The target was an anti-sigma factor antagonist from Amycolatopsis.

Target sequence: MRVGHPAPGTAVVEVSGEVDLATAPRLAEVVEARMRSTVGLVIVDLRKTTFLGVAGLRVLIRSKLLAAGAGKDFYVDPGSAPTVRRLFALFPLDCVRPGAAEGLTEIPLPRPAEQP

Starting nanobody, numbered sequentially along the chain: QVQLVESGGGSVQAGGSLRLSCAASGTTVSDLMFGWFRQAPGKEREGVAALSYEDGHTYYADSVKGRFTVSLDNAKNTVYLQMNSLKPEDTALYYCAALDEYSYDSGTRSIKPYWGQGTQVTVSA

Modelled complex:
């Protein structure tokens, strides 16, 4: 993970690779440190993320709540990876940037009859 | 194994109410992230509501805000969808789905939710 400050008062947490049960705690730690800083806007950038699991999704949900409590704005850029976009189609968050939701209805979801 | 069983569907006149249930087994319901989905004939499946109890998060589609409420009963290991002020356009097959940290297919590296079988809701004018 990499943290950037592309503008005054803005922190961007750039995530690459997989966010799963093993790596999600590191994402939480990085985002929480930004919530304690003086920035007014925190963005989690998933454009280089290849997989986002439930553990990562929980971090994003909790980060949104933490930002609200700290009086900060919080957004997520989901990028284009199908697995990431499919997770947000299954569990929508209102902090995902609006343009990033484009095409989510086109991603196939498992049919209920195909479950074990 | 996590299993989900929906119940509570049926037929009702417009303006009426129904409560759907999604009973979970094989896990503790408070550990799961739940979604309610619906699919009308000839339409794409859409998310209706979501609940993550431990994270304090709820979501409602704009079309149901103010009319539908999702809740959880830990003692019964069950999630509910209370549907009030029902309209004919709410007619659909309703599904619950759940996710946990293990809801993925390592072969495809993709999320694999637990799905219920669905319950039919029909709202007549």
């Amino acid at each position: 993970m990499r943290v950037g400050h592309p503008a005054p008062g803005t922190a961007v947490v750039e995530v690459s690779g997989e966010v799963d049960l093993a790596t999600a705690p590191r994402l939480a730690e990085v985002v929480e440190a930004r919530m304690r800083s003086t920035v007014g806007l925190v963005i989690v950038d998933l454009r280089k993320t290849t997989f986002l699991g439930v553990a990562g999704l929980r971090v994003l949900i909790r980060s949104k709540l933490l930002a609200a409590g700290a009086g900060k704005d919080f957004y997520v850029d989901p990028g284009s990876a199908p697995t990431v976009r499919r997770l947000f189609a299954l569990f929508p968050l209102d902090c995902v940037r609006p343009g990033a939701a484009e095409g989510l209805t086109e991603i196939p979801l498992p049919r209920p009859a195909e479950q074990p | 194994q996590v299993q989900l069983v929906e119940s509570g569907g049926g037929s009702v006149q417009a303006g009426g109410s129904l409560r759907l249930s999604c009973a979970a087994s094989g896990t503790t319901v408070s550990d799961l992230m739940f979604g309610w989905f619906r699919q009308a004939p000839g339409k794409e499946r859409e998310g209706v509501a979501a609940l993550s109890y431990e994270d304090g998060h709820t979501y409602y589609a704009d079309s149901v805000k103010g009319r539908f409420t999702v809740s959880l009963d830990n003692a019964k290991n069950t999630v509910y969808l209370q549907m009030n002020s029902l309209k004919p356009e709410d007619t659909a097959l309703y599904y619950c789905a759940a996710l946990d940290e293990y809801s993925y297919d390592s072969g495809t590296r993709s999320i694999k939710p637990y799905w219920g079988q669905g319950t039919q809701v029909t709202v007549s004018a």

All structures and binding effects here were computed and would need experiments to confirm them.

## Candidate 1

The first candidate carried p.Asp55Trp/p.Leu99Val. In the binder's CDR2, Asp55 had formed salt bridges with target Arg58 and Arg62 and touched Ile61, while Leu99 in CDR3 had rested on target Val54. The pair was inferior to the starting design by the score. No reliable pose emerged. Losing an acid beside two arginines was a plausible cause, though neither edit was tested alone.

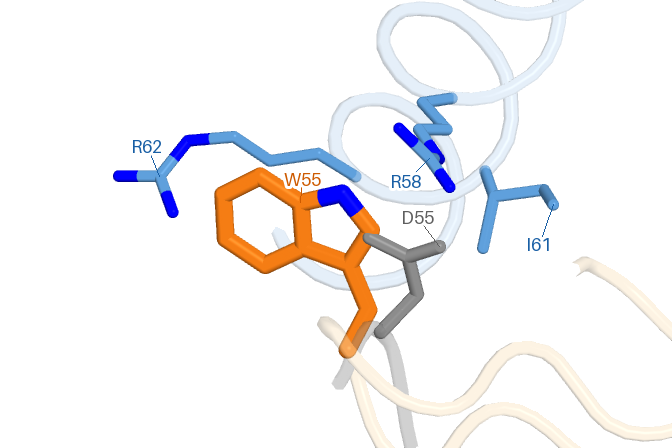
The p.Asp55Trp edit near target Arg58, Ile61 and Arg62, with the old side chain gray, the new one orange and target residues blue. Dashes in these pictures mark polar contacts in a single prediction; the text goes by what most predictions agree on, which may be fewer bonds.

## Candidate 2

The edit p.Asp55Glu lengthened the same arginine-facing acid by one carbon. Predicted binding was stronger, and this became the running best. Glu55 kept both salt bridges and packed against target Arg58 and Ile61, while binder Ser52 gained contact with target Phe91. The extra reach probably let the charges pair more comfortably.

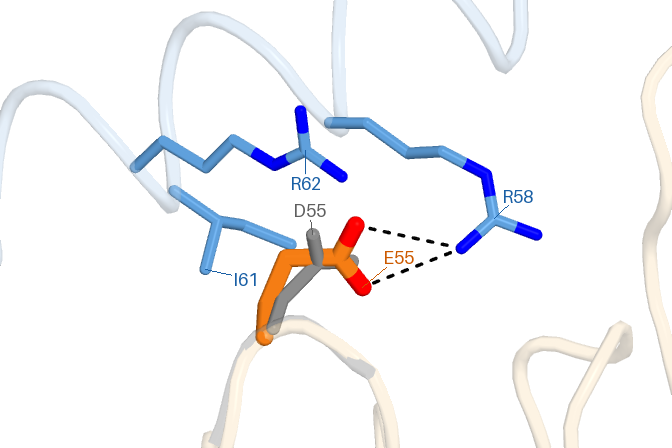
The p.Asp55Glu edit with target Arg58, Ile61 and Arg62.

## Candidate 3

In CDR3, p.Glu101Trp replaced an acid that had touched target Leu21 and paired with Arg58. It came out behind the running best in the prediction. Trp101 lay against Arg58 without a salt bridge, and binder Ala50 and Ser52 lost target Phe91. The bulky ring may have disturbed the surrounding fit.

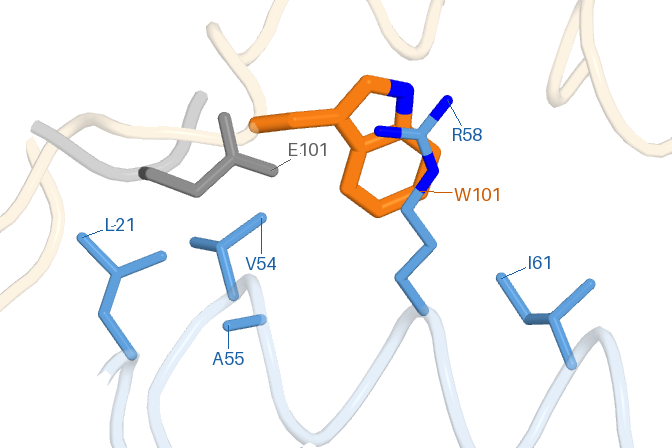
The p.Glu101Trp edit with target Leu21, Val54, Ala55 and Arg58.

## Candidate 4

Two CDR3 edits came together in p.Tyr104Glu/p.Pro113Trp. Tyr104 had lain against target Phe51, and Pro113 against Leu90. Predicted binding weakened. Trp113 still reached Leu90, but Glu104 found no lasting partner and binder Glu101 lost its salt bridge. A charge may have suited the Phe51 surface poorly, although the tryptophan could equally have been responsible.

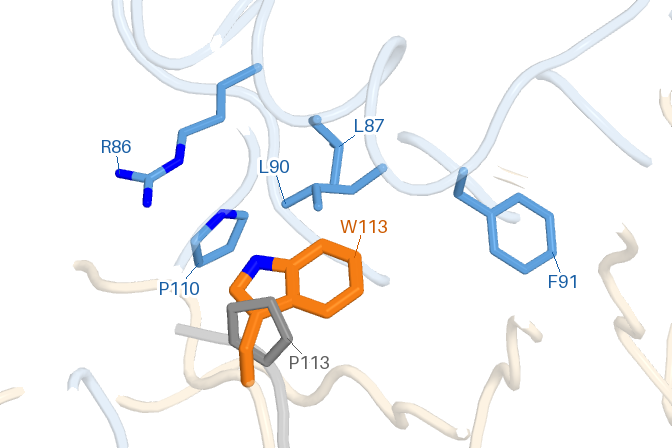
The p.Pro113Trp edit with target Arg86, Leu87, Leu90 and Phe91.

## Candidate 5

With p.Glu101Asp/p.Arg109Lys, both CDR3 positions kept their charge. Glu101 had contacted target Leu21 and Arg58, whereas Arg109 had only grazed Phe51 and Thr83. The candidate was about level by the score, and the running best stood. Both new residues reproduced the old contacts, suggesting that exact side-chain length mattered little here.

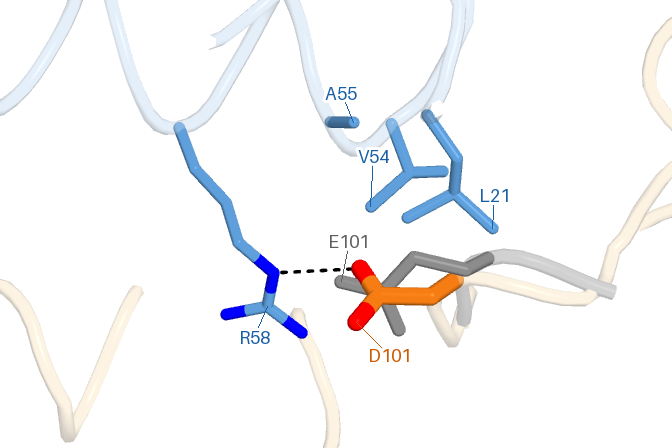
The p.Glu101Asp edit with target Leu21, Val54, Ala55 and Arg58.

## Candidate 6

The pair p.Asp100Arg/p.Arg109Lys altered two CDR3 residues that had only brushed the target, at Val54 and at Phe51 and Thr83 respectively. Predicted binding hardly changed, so neither was kept. Arg100 stayed peripheral, while Lys109 formed salt bridges with target Glu18 and Asp20. Any benefit may have been offset as binder Ser52 and His57 lost target Phe91, and binder Tyr104 lost Phe51.

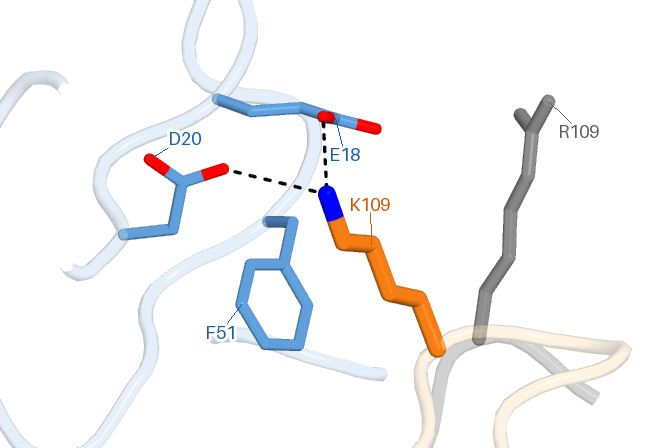
The p.Arg109Lys edit with target Glu18, Asp20 and Phe51.

## Candidate 7

In CDR1, p.Leu32Trp enlarged a residue that had made only glancing contact with target Arg58. It came out far behind in the prediction, with no dependable pose. So marginal a contact did not explain the drop; the large ring may have distorted the loop.

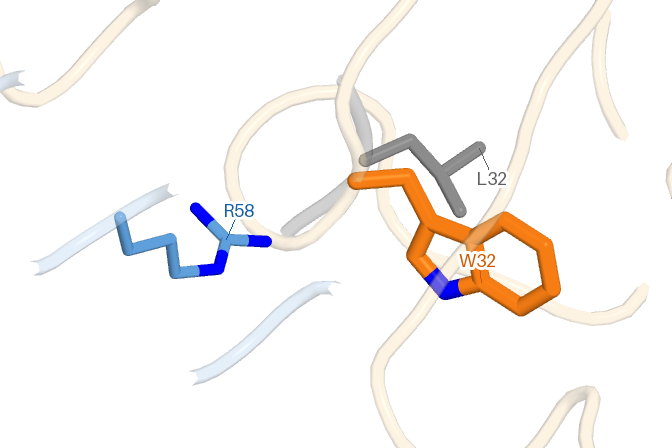
The p.Leu32Trp edit laid onto the earlier design's pose, with target Arg58.

## Candidate 8

Next door, p.Asp31Tyr changed a residue that had shared a backbone hydrogen bond with target Arg58. Predicted binding was much weaker. The pose shifted and Tyr31 held no stable contact. Binder Leu32 moved onto target Leu57, Arg58 and Ile61, while binder Met33 lost the first two. The ring was probably incompatible with the loop's original placement.

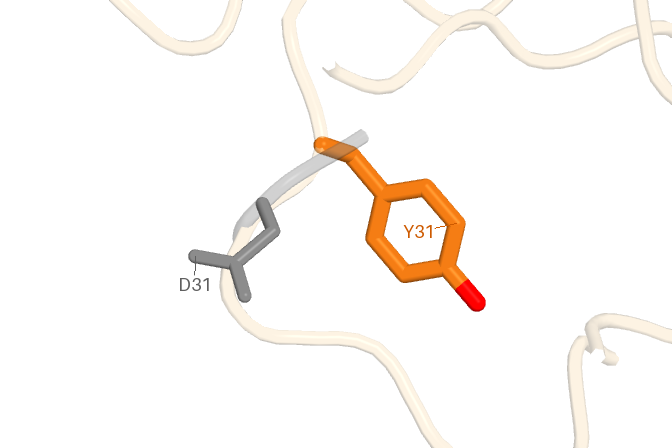
The p.Asp31Tyr edit, with no target residue near enough to draw.

## Candidate 9

This candidate combined p.Phe34Leu/p.Pro113Ile. Phe34 in CDR1 had skimmed target Phe91, and Pro113 had sat against Leu90. It was inferior by the score. Both replacements kept those contacts, though binder His57 lost target Phe91. The contacts offered little explanation, but either original residue might have supported the binder's own shape.

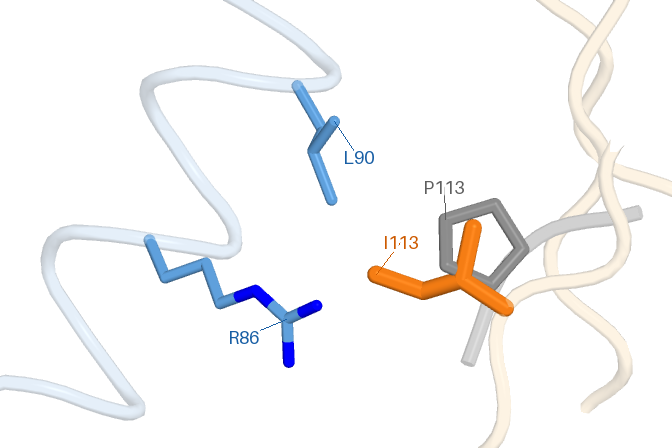
The p.Pro113Ile edit with target Arg86 and Leu90.

## Candidate 10

In p.Arg109Val/p.Lys112Phe, two basic CDR3 residues became hydrophobic. Arg109 had lightly touched target Phe51 and Thr83, and Lys112 had lacked a consistent partner. The prediction put this candidate far behind. No trustworthy pose was found, and the sparse original contacts could not account for that.

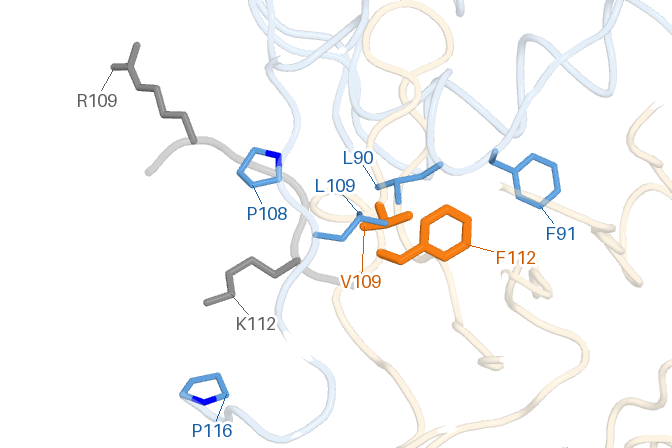
The p.Arg109Val/p.Lys112Phe edits laid onto the earlier design's pose, with target Leu90, Phe91, Pro108, Leu109 and Pro116.

## Candidate 11

The edit p.Glu101Thr removed the charge from the residue beside target Leu21 and Arg58. Predicted binding stayed about the same, and the running best was unchanged. Thr101 touched target Ala55 and hydrogen-bonded to Arg58. A modest polar side chain apparently sufficed, so bulk rather than lost charge was the likelier problem with tryptophan.

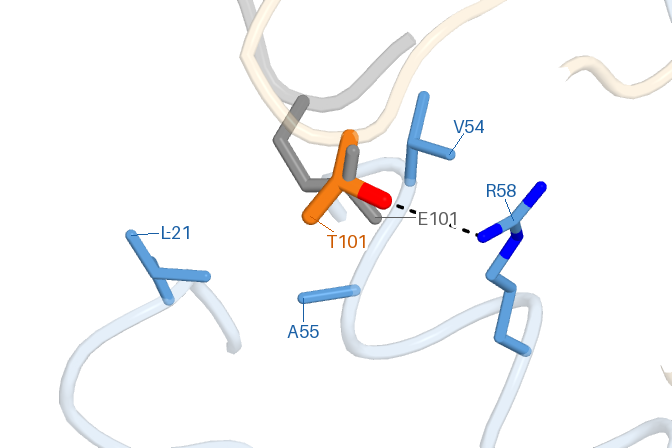
The p.Glu101Thr edit with target Leu21, Val54, Ala55 and Arg58.

## Candidate 12

The edits p.Met33Trp/p.Glu55Asp changed CDR1 and CDR2 together. Met33 had nestled among target Val54, Leu57, Arg58 and Phe91, while Glu55 had bridged Arg58 and Arg62. The result was greatly inferior by the score and lacked a credible pose. Because Asp55 had supported a pose in the starting design, crowding by Trp33 was the likelier main cause.

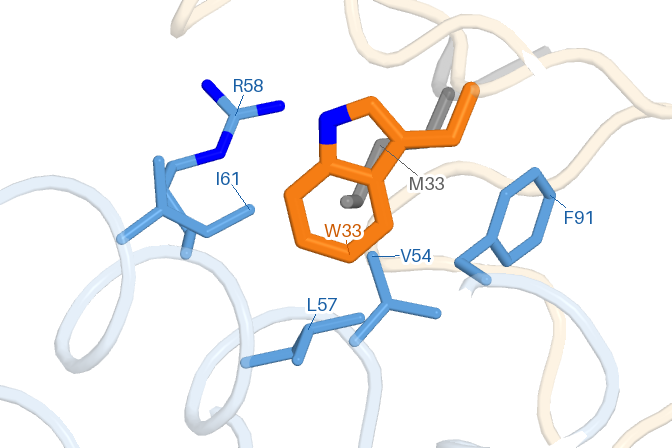
The p.Met33Trp edit with target Val54, Leu57, Arg58, Ile61 and Phe91.

## Candidate 13

Next came p.His57Tyr/p.Ile111Val. His57 in CDR2 had touched target Ile61 and Phe91, and Ile111 in CDR3 had touched Phe51 and Leu87. The pair came out ahead in the prediction and became the running best.

Tyr57 kept both contacts, added target Lys64, Leu65 and Leu93, and hydrogen-bonded to the backbone of Asp94. Val111 retained target Leu87 and gained a backbone hydrogen bond with Arg86. Tyrosine's longer reach across a largely hydrophobic patch probably helped, but the two contributions were not separated.

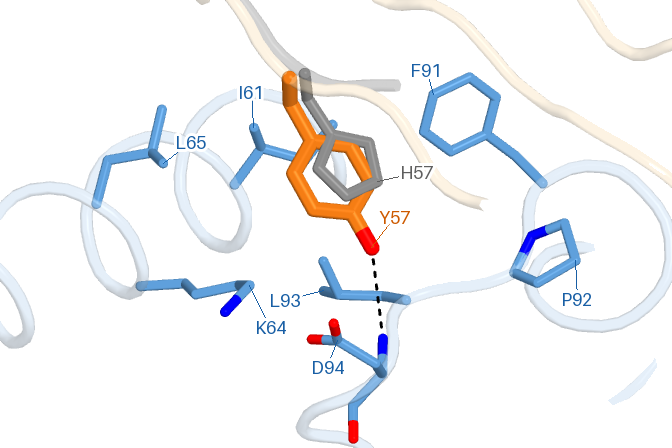
The p.His57Tyr edit with target Ile61, Lys64, Leu65, Phe91, Leu93 and Asp94.

## Candidate 14

The single edit p.Tyr104Gln replaced the CDR3 ring lying against target Phe51. By the score it roughly tied with the running best, which stayed. Gln104 still covered Phe51, now joined by binder Arg109, so an aromatic ring seemed dispensable here.

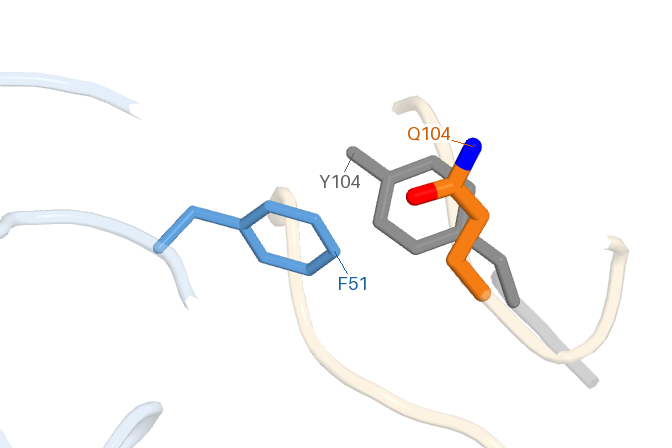
The p.Tyr104Gln edit with target Phe51.

## Candidate 15

In p.Met33Pro/p.Ser110Gly, both residues became smaller. Met33 had contacted target Leu57, Arg58 and Phe91, and Ser110 in CDR3 had touched Thr83. Predicted binding was stronger, and both edits entered the running best.

Pro33 fitted against target Val54, Arg58 and Phe91, while Gly110 only skirted Phe51 and Thr83. Binder Leu99 gained target Leu90 and Phe91, and binder Glu101 reached Gly53 but gave up its salt bridge. The smaller residues may have let the loops settle closer, though neither could be credited alone.

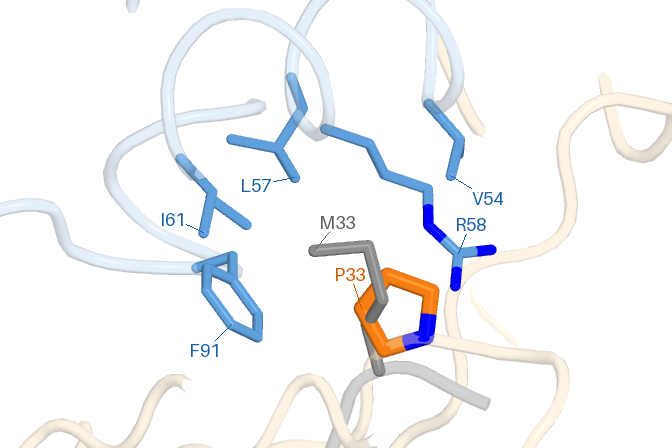
The p.Met33Pro edit with target Val54, Leu57, Arg58 and Phe91.

## Candidate 16

The pair p.Phe34Leu/p.Ser52Tyr involved two residues near target Phe91, which Phe34 had grazed and Ser52 in CDR2 had packed against. It fell behind in the prediction. Leu34 remained marginal, while Tyr52 lay on target Leu57 and Ile61 instead. Binder Tyr57 lost target Phe91, and binder Leu99 lost Leu90. The new ring may have displaced its neighbours, but Leu34 had also appeared in an earlier unfavorable pair.

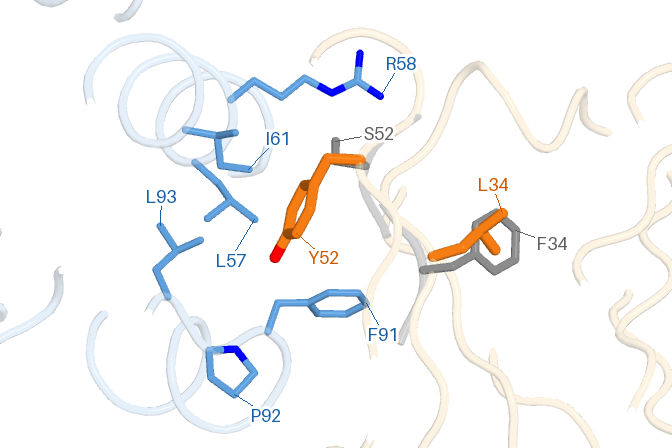
The p.Phe34Leu/p.Ser52Tyr edits with target Leu57, Ile61 and Phe91.

## Candidate 17

With p.Asp31Gly/p.Gly110Thr, one glycine was added and another replaced. Asp31 had held the backbone hydrogen bond with target Arg58, and Gly110 had brushed Phe51 and Thr83. Predicted binding was essentially unchanged, and the edits were left out. Gly31 preserved the bond, suggesting that it needed no side chain. Thr110 gained target Arg86 as binder Thr108 lost it, possibly an even exchange.

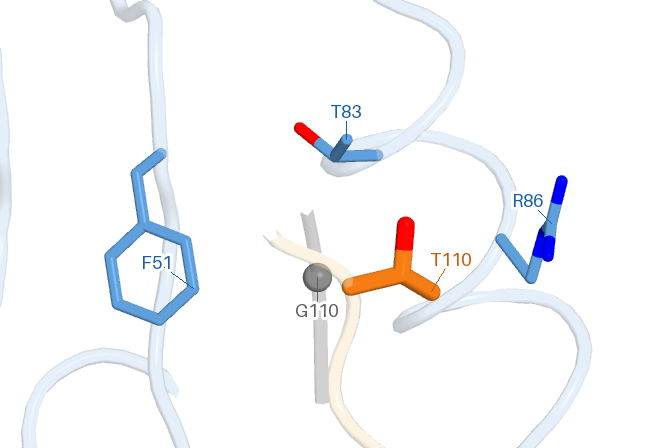
The p.Gly110Thr edit with target Phe51, Thr83 and Arg86.

## Candidate 18

The edit p.Glu101Asp was tried alone. By now Glu101 touched target Leu21, Gly53, Val54 and Ala55, hydrogen-bonding to the backbone of the last two. It came out about even in the prediction and was not adopted. Asp101 packed on fewer residues but kept both hydrogen bonds, which probably mattered more.

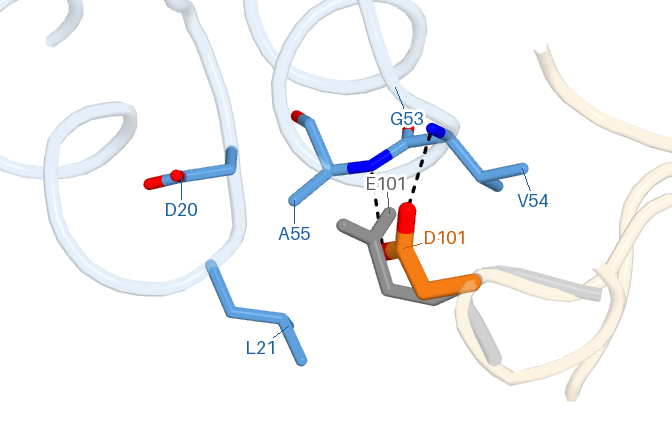
The p.Glu101Asp edit with target Leu21, Gly53, Val54 and Ala55.

## The overall best

Candidate 15 was the overall best, carrying p.Met33Pro/p.Asp55Glu/p.His57Tyr/p.Ser110Gly/p.Ile111Val. It was far superior to the starting design by the score, and its interface was predicted with confidence.

Final sequence: QVQLVESGGGSVQAGGSLRLSCAASGTTVSDLPFGWFRQAPGKEREGVAALSYEEGYTYYADSVKGRFTVSLDNAKNTVYLQMNSLKPEDTALYYCAALDEYSYDSGTRGVKPYWGQGTQVTVSA

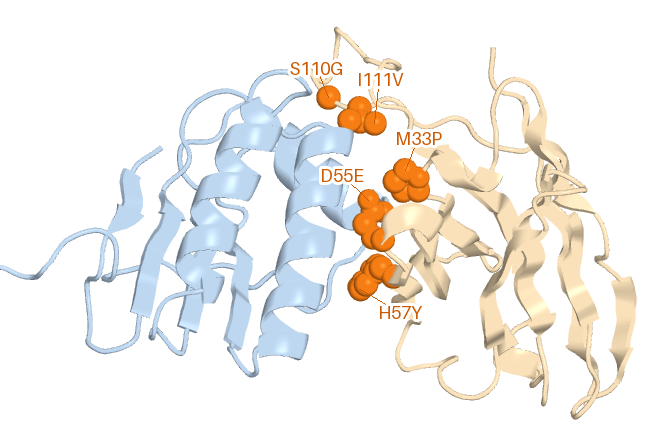
The final complex, with the target pale blue, the binder pale orange and side chains that differ from the start shown as orange spheres.

## What the predictions favored

The predictions favored acids facing target Arg58 and Arg62, supplied by binder Glu54 and Glu55, with glutamate preferred to aspartate at 55. They also favored close hydrophobic cover of target Leu90 and Phe91, mainly from binder Pro33, Phe37, Ala50, Leu99, Pro113 and Trp115. Binder Tyr57 extended that cover across target Ile61, Leu65 and Leu93, and binder Val111 covered Val54 and Leu87. Pro33, Tyr57 and Val111 each arrived with a second edit, so their individual value remained uncertain.

Binder position 101 suited a modest polar residue able to hydrogen-bond near target Val54, Ala55 or Arg58. Position 104 accepted tyrosine or glutamine against target Phe51. Extra salt bridges from binder position 109 brought no evident gain.

The main thing to avoid was misplaced bulk. Large rings at binder positions 31, 32 and 101 each weakened predicted binding alone, and those at 33, 52, 55, 112 and 113 appeared only in unfavorable pairs, as did leucine at 34. The predictions favored compact side chains where the fit was already close, and a longer ring at 57, where more target surface lay within reach.